Side-chain swaps in a nanobody against a YigZ family protein

The target is a YigZ family protein from a Bacillota bacterium, possibly a single domain of it: MSSSFLTLEETAQAEITIKKSRFITSAAPINTQEEAEEFIKQISSKHNNATHNVFAYVINEQIQRYSDDGEPSGTAGKPILEVINRKGLVKTVLVVTRYFGGIMLGAGGLVRAYSEAAVKGVETARIAERKLHSQIFVTMNYHLMGVVKREVEKADSKKIKIDYGEQVKMNFYLQPQEAQDLINKLVDVTAAKINVKEGKQSYI

The starting nanobody, numbered sequentially rather than by an antibody scheme: EVQLVESGGGLVQAGGSLRLSCVASGITISDDIMAWYRQPPGNERDWVATILGDDTYYADSVKGRFTVSRDNAKNTLYLQMNSLEPEDTATYYCWDILNRIWGQGTLVTVSS

Predicted complex (target, then binder):
């Protein structure tokens, strides 16, 4: 399991104009091929009067697809896919919608236009690095909460949540290489009077 | 620190040839989507050629006369220009599409 990967921070839309043709890029992070296909369907329906709804996506090294959607072969989807791959992105879909402006671009002009539109879309959505984190659950009596919270906040912990019941229940996320050191420290500063449980790993 | 630097421009007679070079530093341009543009005096920049992997694409005005290529070991993009015409007179720029970096340009003057 990789420690990190690059994808898009958020869904975004960007537009460029070349020789009066409009190229509108809809860019999104996605987790599965099914999500990518649904996104493509939604954008294509929104732009059902467009001349072309070209797309490319990368889920992982094994699952990558593109379509020229009626543009000359290799002039549209392949340039978009290459942008995704050269930027090192996974779990990423781009749809580039073209409204023809009346001026022919030729094959090289199309390669340029779709590449530039894709780059603009990626820049607008921004690239994010997702890092593997382990979820950690700590249960403790109330008099220990202060020291535990202090140590958890000193570490690079994410998404700290505290539930107040008969005992204090805290959960947070920490990268695996840091988790064991923090757990050892928590046990030490509480004289082992806490319960620690590791949950599932996820990318944050 | 990241630069694209063009060279190889100059004065040439119509019908002649020139080879332009674009050397990258601070980045690796292997397998990047790269292009050549030119700006004739008093005009806007016009697209000339694009290289995507092993595929090359050319503007109609230069097809058959110009060839874009690259040497990954030298981190260099080339434009071989043959059968030059006075209308090819321009400042020529290389452009890294992926990183959105322009070179400084090299002037080509083609005389009658």
């Amino acid at each position: 399991m990789s420690s990190s990967f690059l994808t898009l921070e958020e869904t975004a839309q960007a537009e460029i104009t070349i020789k009066k043709s409009r190229f509108i890029t809809s860019a999104a992070p996605i987790n599965t091929q099914e999500e990518a296909e649904e996104f493509i369907k939604q954008i294509s329906s929104k732009h059902n009067n467009a001349t072309h709804n070209v797309f490319a996506y990368v889920i992982n090294e094994q699952i990558q697809r593109y379509s020229d959607d009626g543009e000359p072969s290799g002039t549209a989807g392949k340039p978009i896919l290459e942008v995704i791959n050269r930027k090192g992105l996974v779990k990423t879909v781009l749809v580039v919608t073209r409204y023809f402006g009346g001026i022919m671009l030729g094959a090289g002009g199309l390669v340029r236009a779709y590449s530039e539109a894709a780059v603009k879309g990626v820049e607008t959505a921004r690239i994010a690095e997702r890092k593997l984190h382990s979820q950690i659950f700590v249960t403790m009596n109330y008099h220990l909460m202060g020291v535990v919270k202090r140590e958890v906040e000193k570490a690079d912990s994410k998404k700290i949540k505290i539930d107040y019941g008969e005992q204090v229940k805290m959960n947070f996320y920490l990268q695996p290489q840091e988790a064991q050191d923090l757990i050892n420290k928590l046990v030490d500063v509480t004289a082992a009077k806490i319960n620690v449980k590791e949950g599932k790993q996820s990318y944050i | 620190e990241v630069q694209l630097v063009e060279s190889g421009g100059g004065l040439v007679q119509a019908g002649g040839s020139l080879r332009l070079s674009c050397v990258a530093s601070g980045i690796t341009i292997s397998d990047d989507i790269m292009a050549w543009y030119r700006q004739p005096p008093g005009n806007e920049r016009d697209w000339v050629a694009t290289i995507l992997g092993d595929d090359t694409y050319y503007a109609d005005s230069v097809k058959g006369r110009f060839t874009v290529s690259r040497d990954n070991a030298k981190n260099t993009l080339y434009l071989q220009m043959n059968s030059l015409e006075p209308e090819d007179t321009a400042t020529y720029y290389c452009w890294d599409i992926l990183n959105r970096i322009w070179g400084q340009g090299t002037l080509v003057t083609v005389s009658s």

All the structures and binding effects here are computed, and none has been measured.

1. The first swap, D32Y in the nanobody's CDR1, is disfavored by the calculation. Asp32 has no steady contact with the target at this stage, yet with tyrosine there the complex cannot be placed reliably. The contacts do not explain this, although an acid may suit the neighborhood of the target's Arg86 better than a bulky ring does.

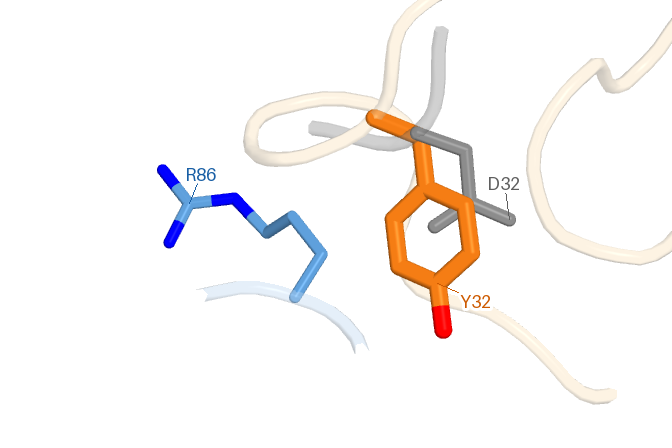
D32Y near the target's Arg86, with the old side chain in gray, the new one in orange and target residues in blue. Only one of the repeated predictions is pictured each time, with dashes for its possible hydrogen bonds; some don't hold up in repeat predictions, and the text doesn't count them.

2. With R100T in CDR3, the variant is expected to be a weaker binder. Arg100 lies against the target's Val119 and Glu123 and forms a salt bridge with the latter, at the price of sitting near the like-charged Lys120. Threonine would relieve that repulsion, but it has neither the reach nor the charge for the bridge, and the binding mode becomes uncertain.

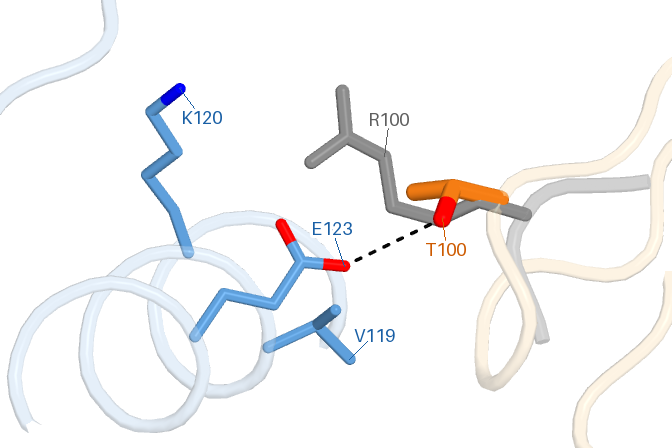
R100T with the target's Val119, Lys120 and Glu123.

3. S30D, in CDR1, leaves predicted binding about where it was. Neither serine nor aspartate keeps a contact with the target, so the added charge apparently has nothing to act on. The starting design remains the running best.

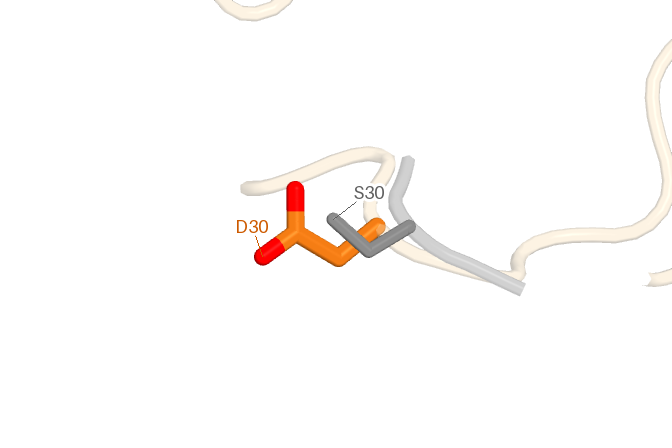
S30D, with no target residue close enough to be drawn.

4. The calculation disfavors L98F in CDR3. Leu98 rests on Val83 and Arg86 of a target helix and makes a backbone hydrogen bond to Lys87. Phenylalanine keeps the hydrophobic character but gives no dependable pose, perhaps because a broad, rigid ring fits poorly where the leucine sits.

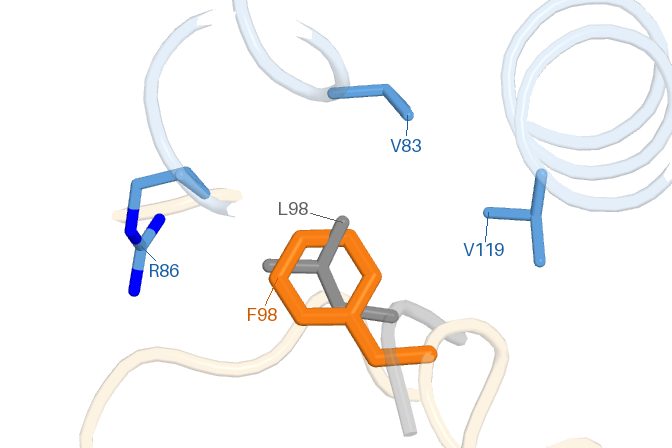
L98F with the target's Val83, Arg86 and Val119.

5. Next door, I97N is expected to weaken binding. Ile97 packs against the target's Ser115 and Glu116, and the asparagine variant has no well-defined placement. Those partners are polar, but they also offer carbon surface, and covering it with an amide probably costs hydration without returning a good hydrogen bond.

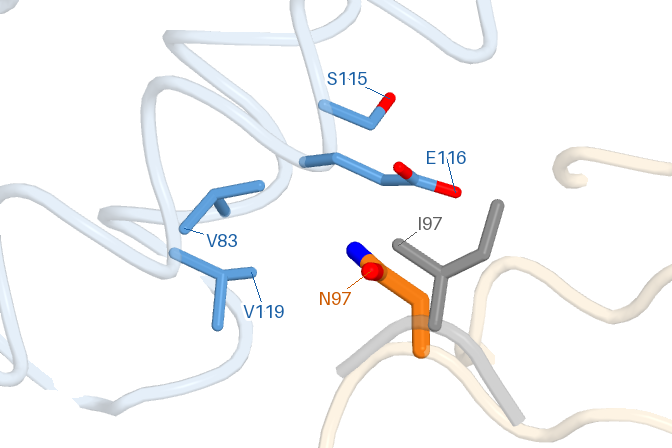
I97N, overlaid on the earlier design's pose, with the target's Val83, Ser115, Glu116 and Val119.

6. Y57K in CDR2 is strongly disfavored by the calculation. Tyr57 lies over the target's Gly108 and Val111. Glycine leaves the helix backbone exposed, making a natural seat for a flat ring. A flexible, charged lysine presumably cannot cover that surface, and the variant finds no convincing pose.

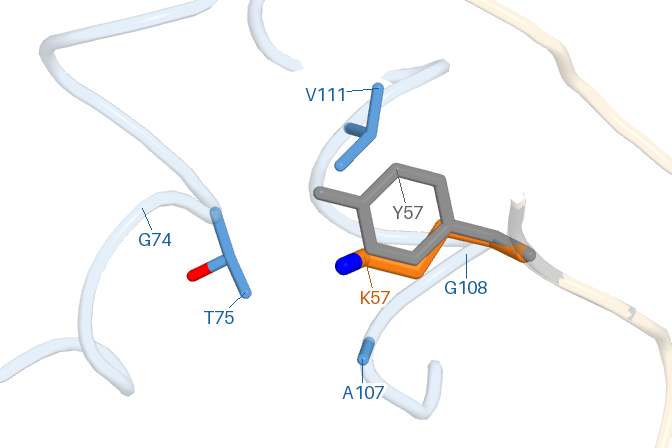
Y57K, overlaid on the earlier design's pose, with the target's Gly74, Thr75, Ala107, Gly108 and Val111.

7. Back in CDR3, L98Y gives what is expected to be a weaker binder. In place of leucine's packing on the target's Val83 and Arg86 and its backbone bond to Lys87, we again get an uncertain complex. Tyrosine and phenylalanine fare alike, which suggests that the ring is the difficulty and a hydroxyl does not make up for it.

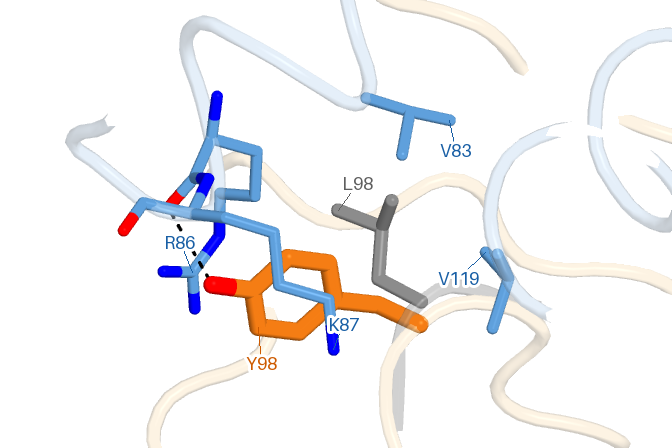
L98Y with the target's Val83, Arg86, Lys87 and Val119.

8. The swap T50S in CDR2 is expected to make a much weaker binder. Thr50 only grazes the target's Val111 and Arg112, but with serine the docking is no longer reliable. Such light contact hardly accounts for so large an effect. The lost methyl group may fill space beside Val111 or support neighboring nanobody side chains.

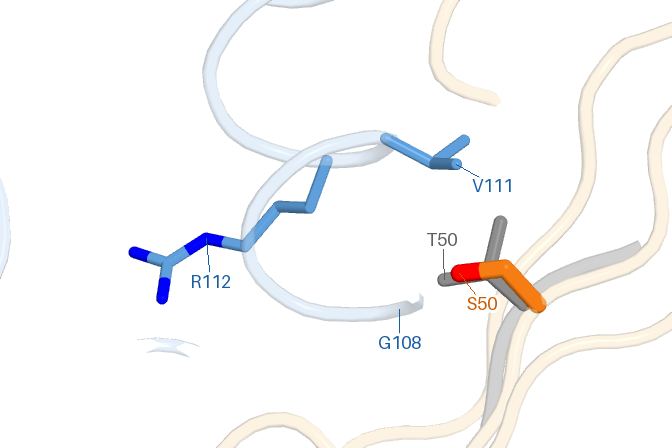
T50S with the target's Gly108, Val111 and Arg112.

9. R100I is disfavored by the calculation. Isoleucine could in principle pack on the target's Val119 as the arginine stem does, but it cannot pair with Glu123, and no trustworthy pose emerges. Taken with the threonine variant, this suggests that arginine's length and charge outweigh any repulsion from Lys120.

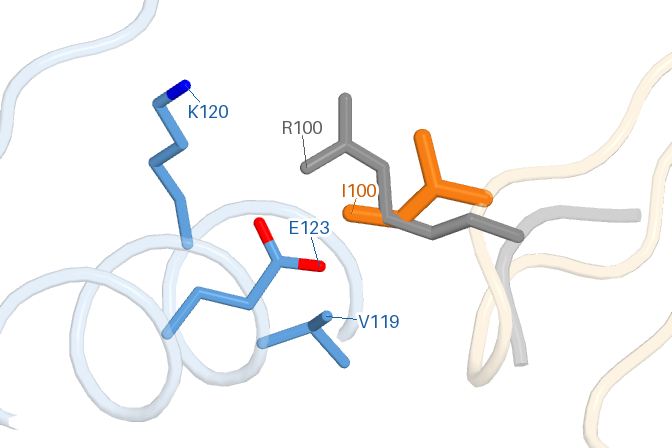
R100I with the target's Val119, Lys120 and Glu123.

10. The calculation favors L98I, and this variant becomes the running best. Ile98 keeps leucine's packing on the target's Val83 and Arg86, along with the backbone hydrogen bond to Lys87. Since the partners are unchanged, the contacts do not explain the gain. Branching nearer the backbone may steady the loop or fit the helix more snugly, without the bulk of a ring.

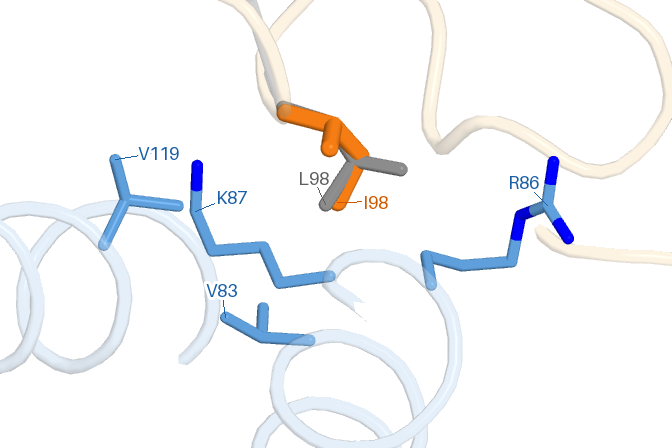
L98I with the target's Val83, Arg86, Lys87 and Val119.

11. Added to the Ile98 design, Y57V is expected to bind far more weakly. Here Tyr57 covers the target's Ala107 as well as Gly108 and Val111, while the valine variant has no settled pose. With both a long, charged side chain and a small, hydrophobic one disfavored, the ring's breadth looks important.

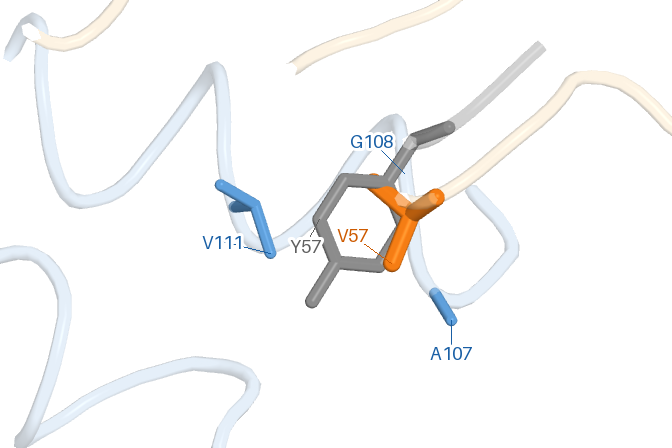
Y57V with the target's Ala107, Gly108 and Val111.

12. W95Y, at the base of CDR3, is favored by the calculation and joins Ile98 in the running best. Trp95 forms a hydrogen bond to the target's Glu116 in the starting design, but only brushes it in the Ile98 design. Tyr95 touches it just as lightly, so no new contact accounts for the improvement. The smaller ring may simply be easier to accommodate.

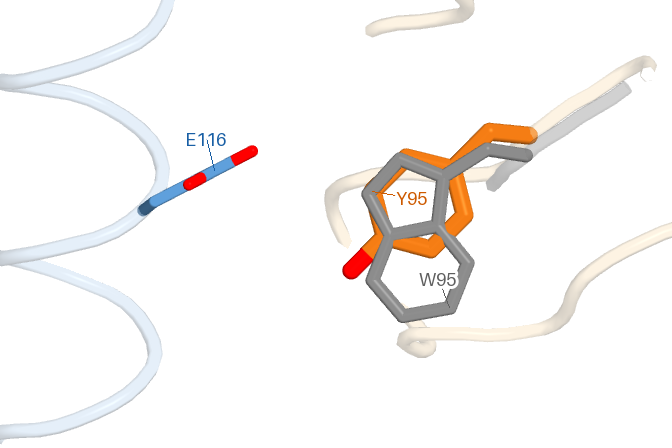
W95Y with the target's Glu116.

13. D32Y returns, now alongside Tyr95 and Ile98, and the calculation strongly disfavors it. Asp32 makes only glancing contact with the target's Arg86, whereas Tyr32 packs against it. More contact therefore need not mean better predicted binding. The likely cost is the loss of a negative charge beside the arginine, which would fit both attempts at this swap.

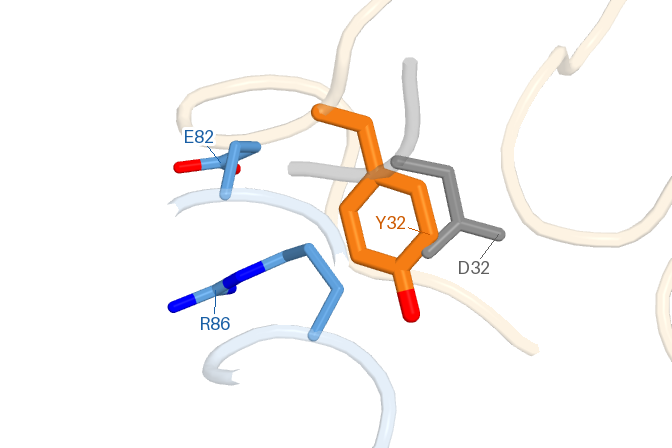
D32Y with the target's Glu82 and Arg86.

14. With T50V we get what is expected to be a much stronger binder, and the swap is carried into the running best. Thr50 just reaches the target's Val111, while Val50, nearly the same shape with a methyl in place of the hydroxyl, packs against it. Elsewhere, the nanobody's Ile33 gains packing on Pro79 and Ser115 and its Trp47 on Gly109, while a backbone hydrogen bond between its Asp31 and Arg86 is lost. The order of serine, threonine and valine suggests that nonpolar bulk here helps the whole face settle onto the target.

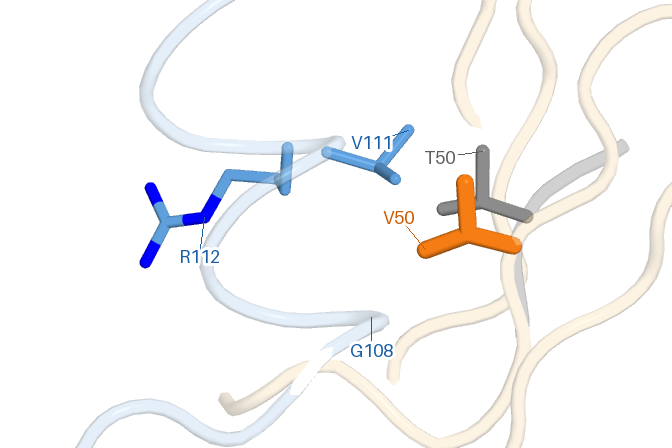
T50V with the target's Gly108, Val111 and Arg112.

15. I33V in CDR1 is neither favored nor disfavored by the calculation. Ile33 packs on the target's Pro79, Glu82 and Ser115, while the shorter valine only skims Glu82, Val111 and Ser115. Meanwhile the nanobody's Trp47 picks up packing on Arg112 and its Ile98 on Lys87, which may offset the loss. The running best keeps Ile33.

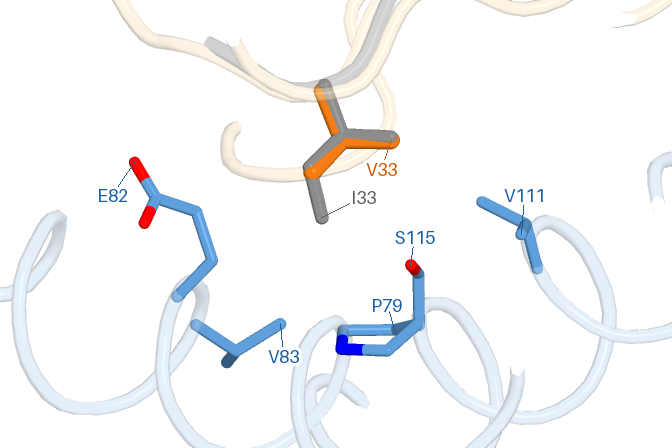
I33V with the target's Pro79, Glu82, Val83, Val111 and Ser115.

The best design overall carries T50V, W95Y and L98I. It has a confidently modelled interface and is expected to be a much stronger binder than the start.

Its sequence is: EVQLVESGGGLVQAGGSLRLSCVASGITISDDIMAWYRQPPGNERDWVAVILGDDTYYADSVKGRFTVSRDNAKNTLYLQMNSLEPEDTATYYCYDIINRIWGQGTLVTVSS

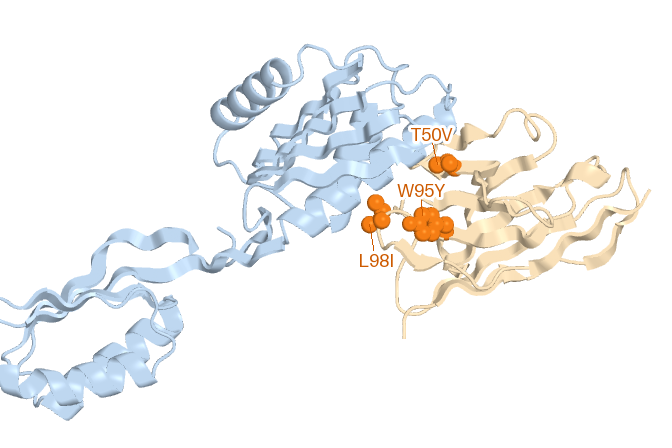
The final complex, with the target in pale blue, the nanobody in pale orange and the side chains that differ from the start as orange spheres.

On this target, the predictions favor close nonpolar packing across two helical stretches, Lys78 to Lys87 and Ala107 to Glu123. Around the target's Val111, they prefer a small, branched hydrophobe at nanobody position 50 and a broad ring at 57 that also covers Ala107 and Gly108. In CDR3, they favor isoleucine at 97 against Arg112, Ser115 and Glu116, isoleucine at 98 against Val83 and Arg86, and tyrosine over tryptophan at 95. The nanobody's Trp47 and Leu52 add packing and its Tyr37 hydrogen-bonds to Arg112 and Glu116, though none of these three was varied.

Complementary charges complete the modelled interface. The nanobody's Arg100 pairs with the target's Glu123 and its Asp32 with Arg86, and replacing either is disfavored. Its Asp55 and Asp46 form untested salt bridges with Lys78 and Lys19, respectively. Position 30 tolerates aspartate, and 33 tolerates valine. The predictions argue against rings at 32 and 98, serine at 50, lysine or valine at 57, a polar amide at 97, and short, uncharged side chains at 100.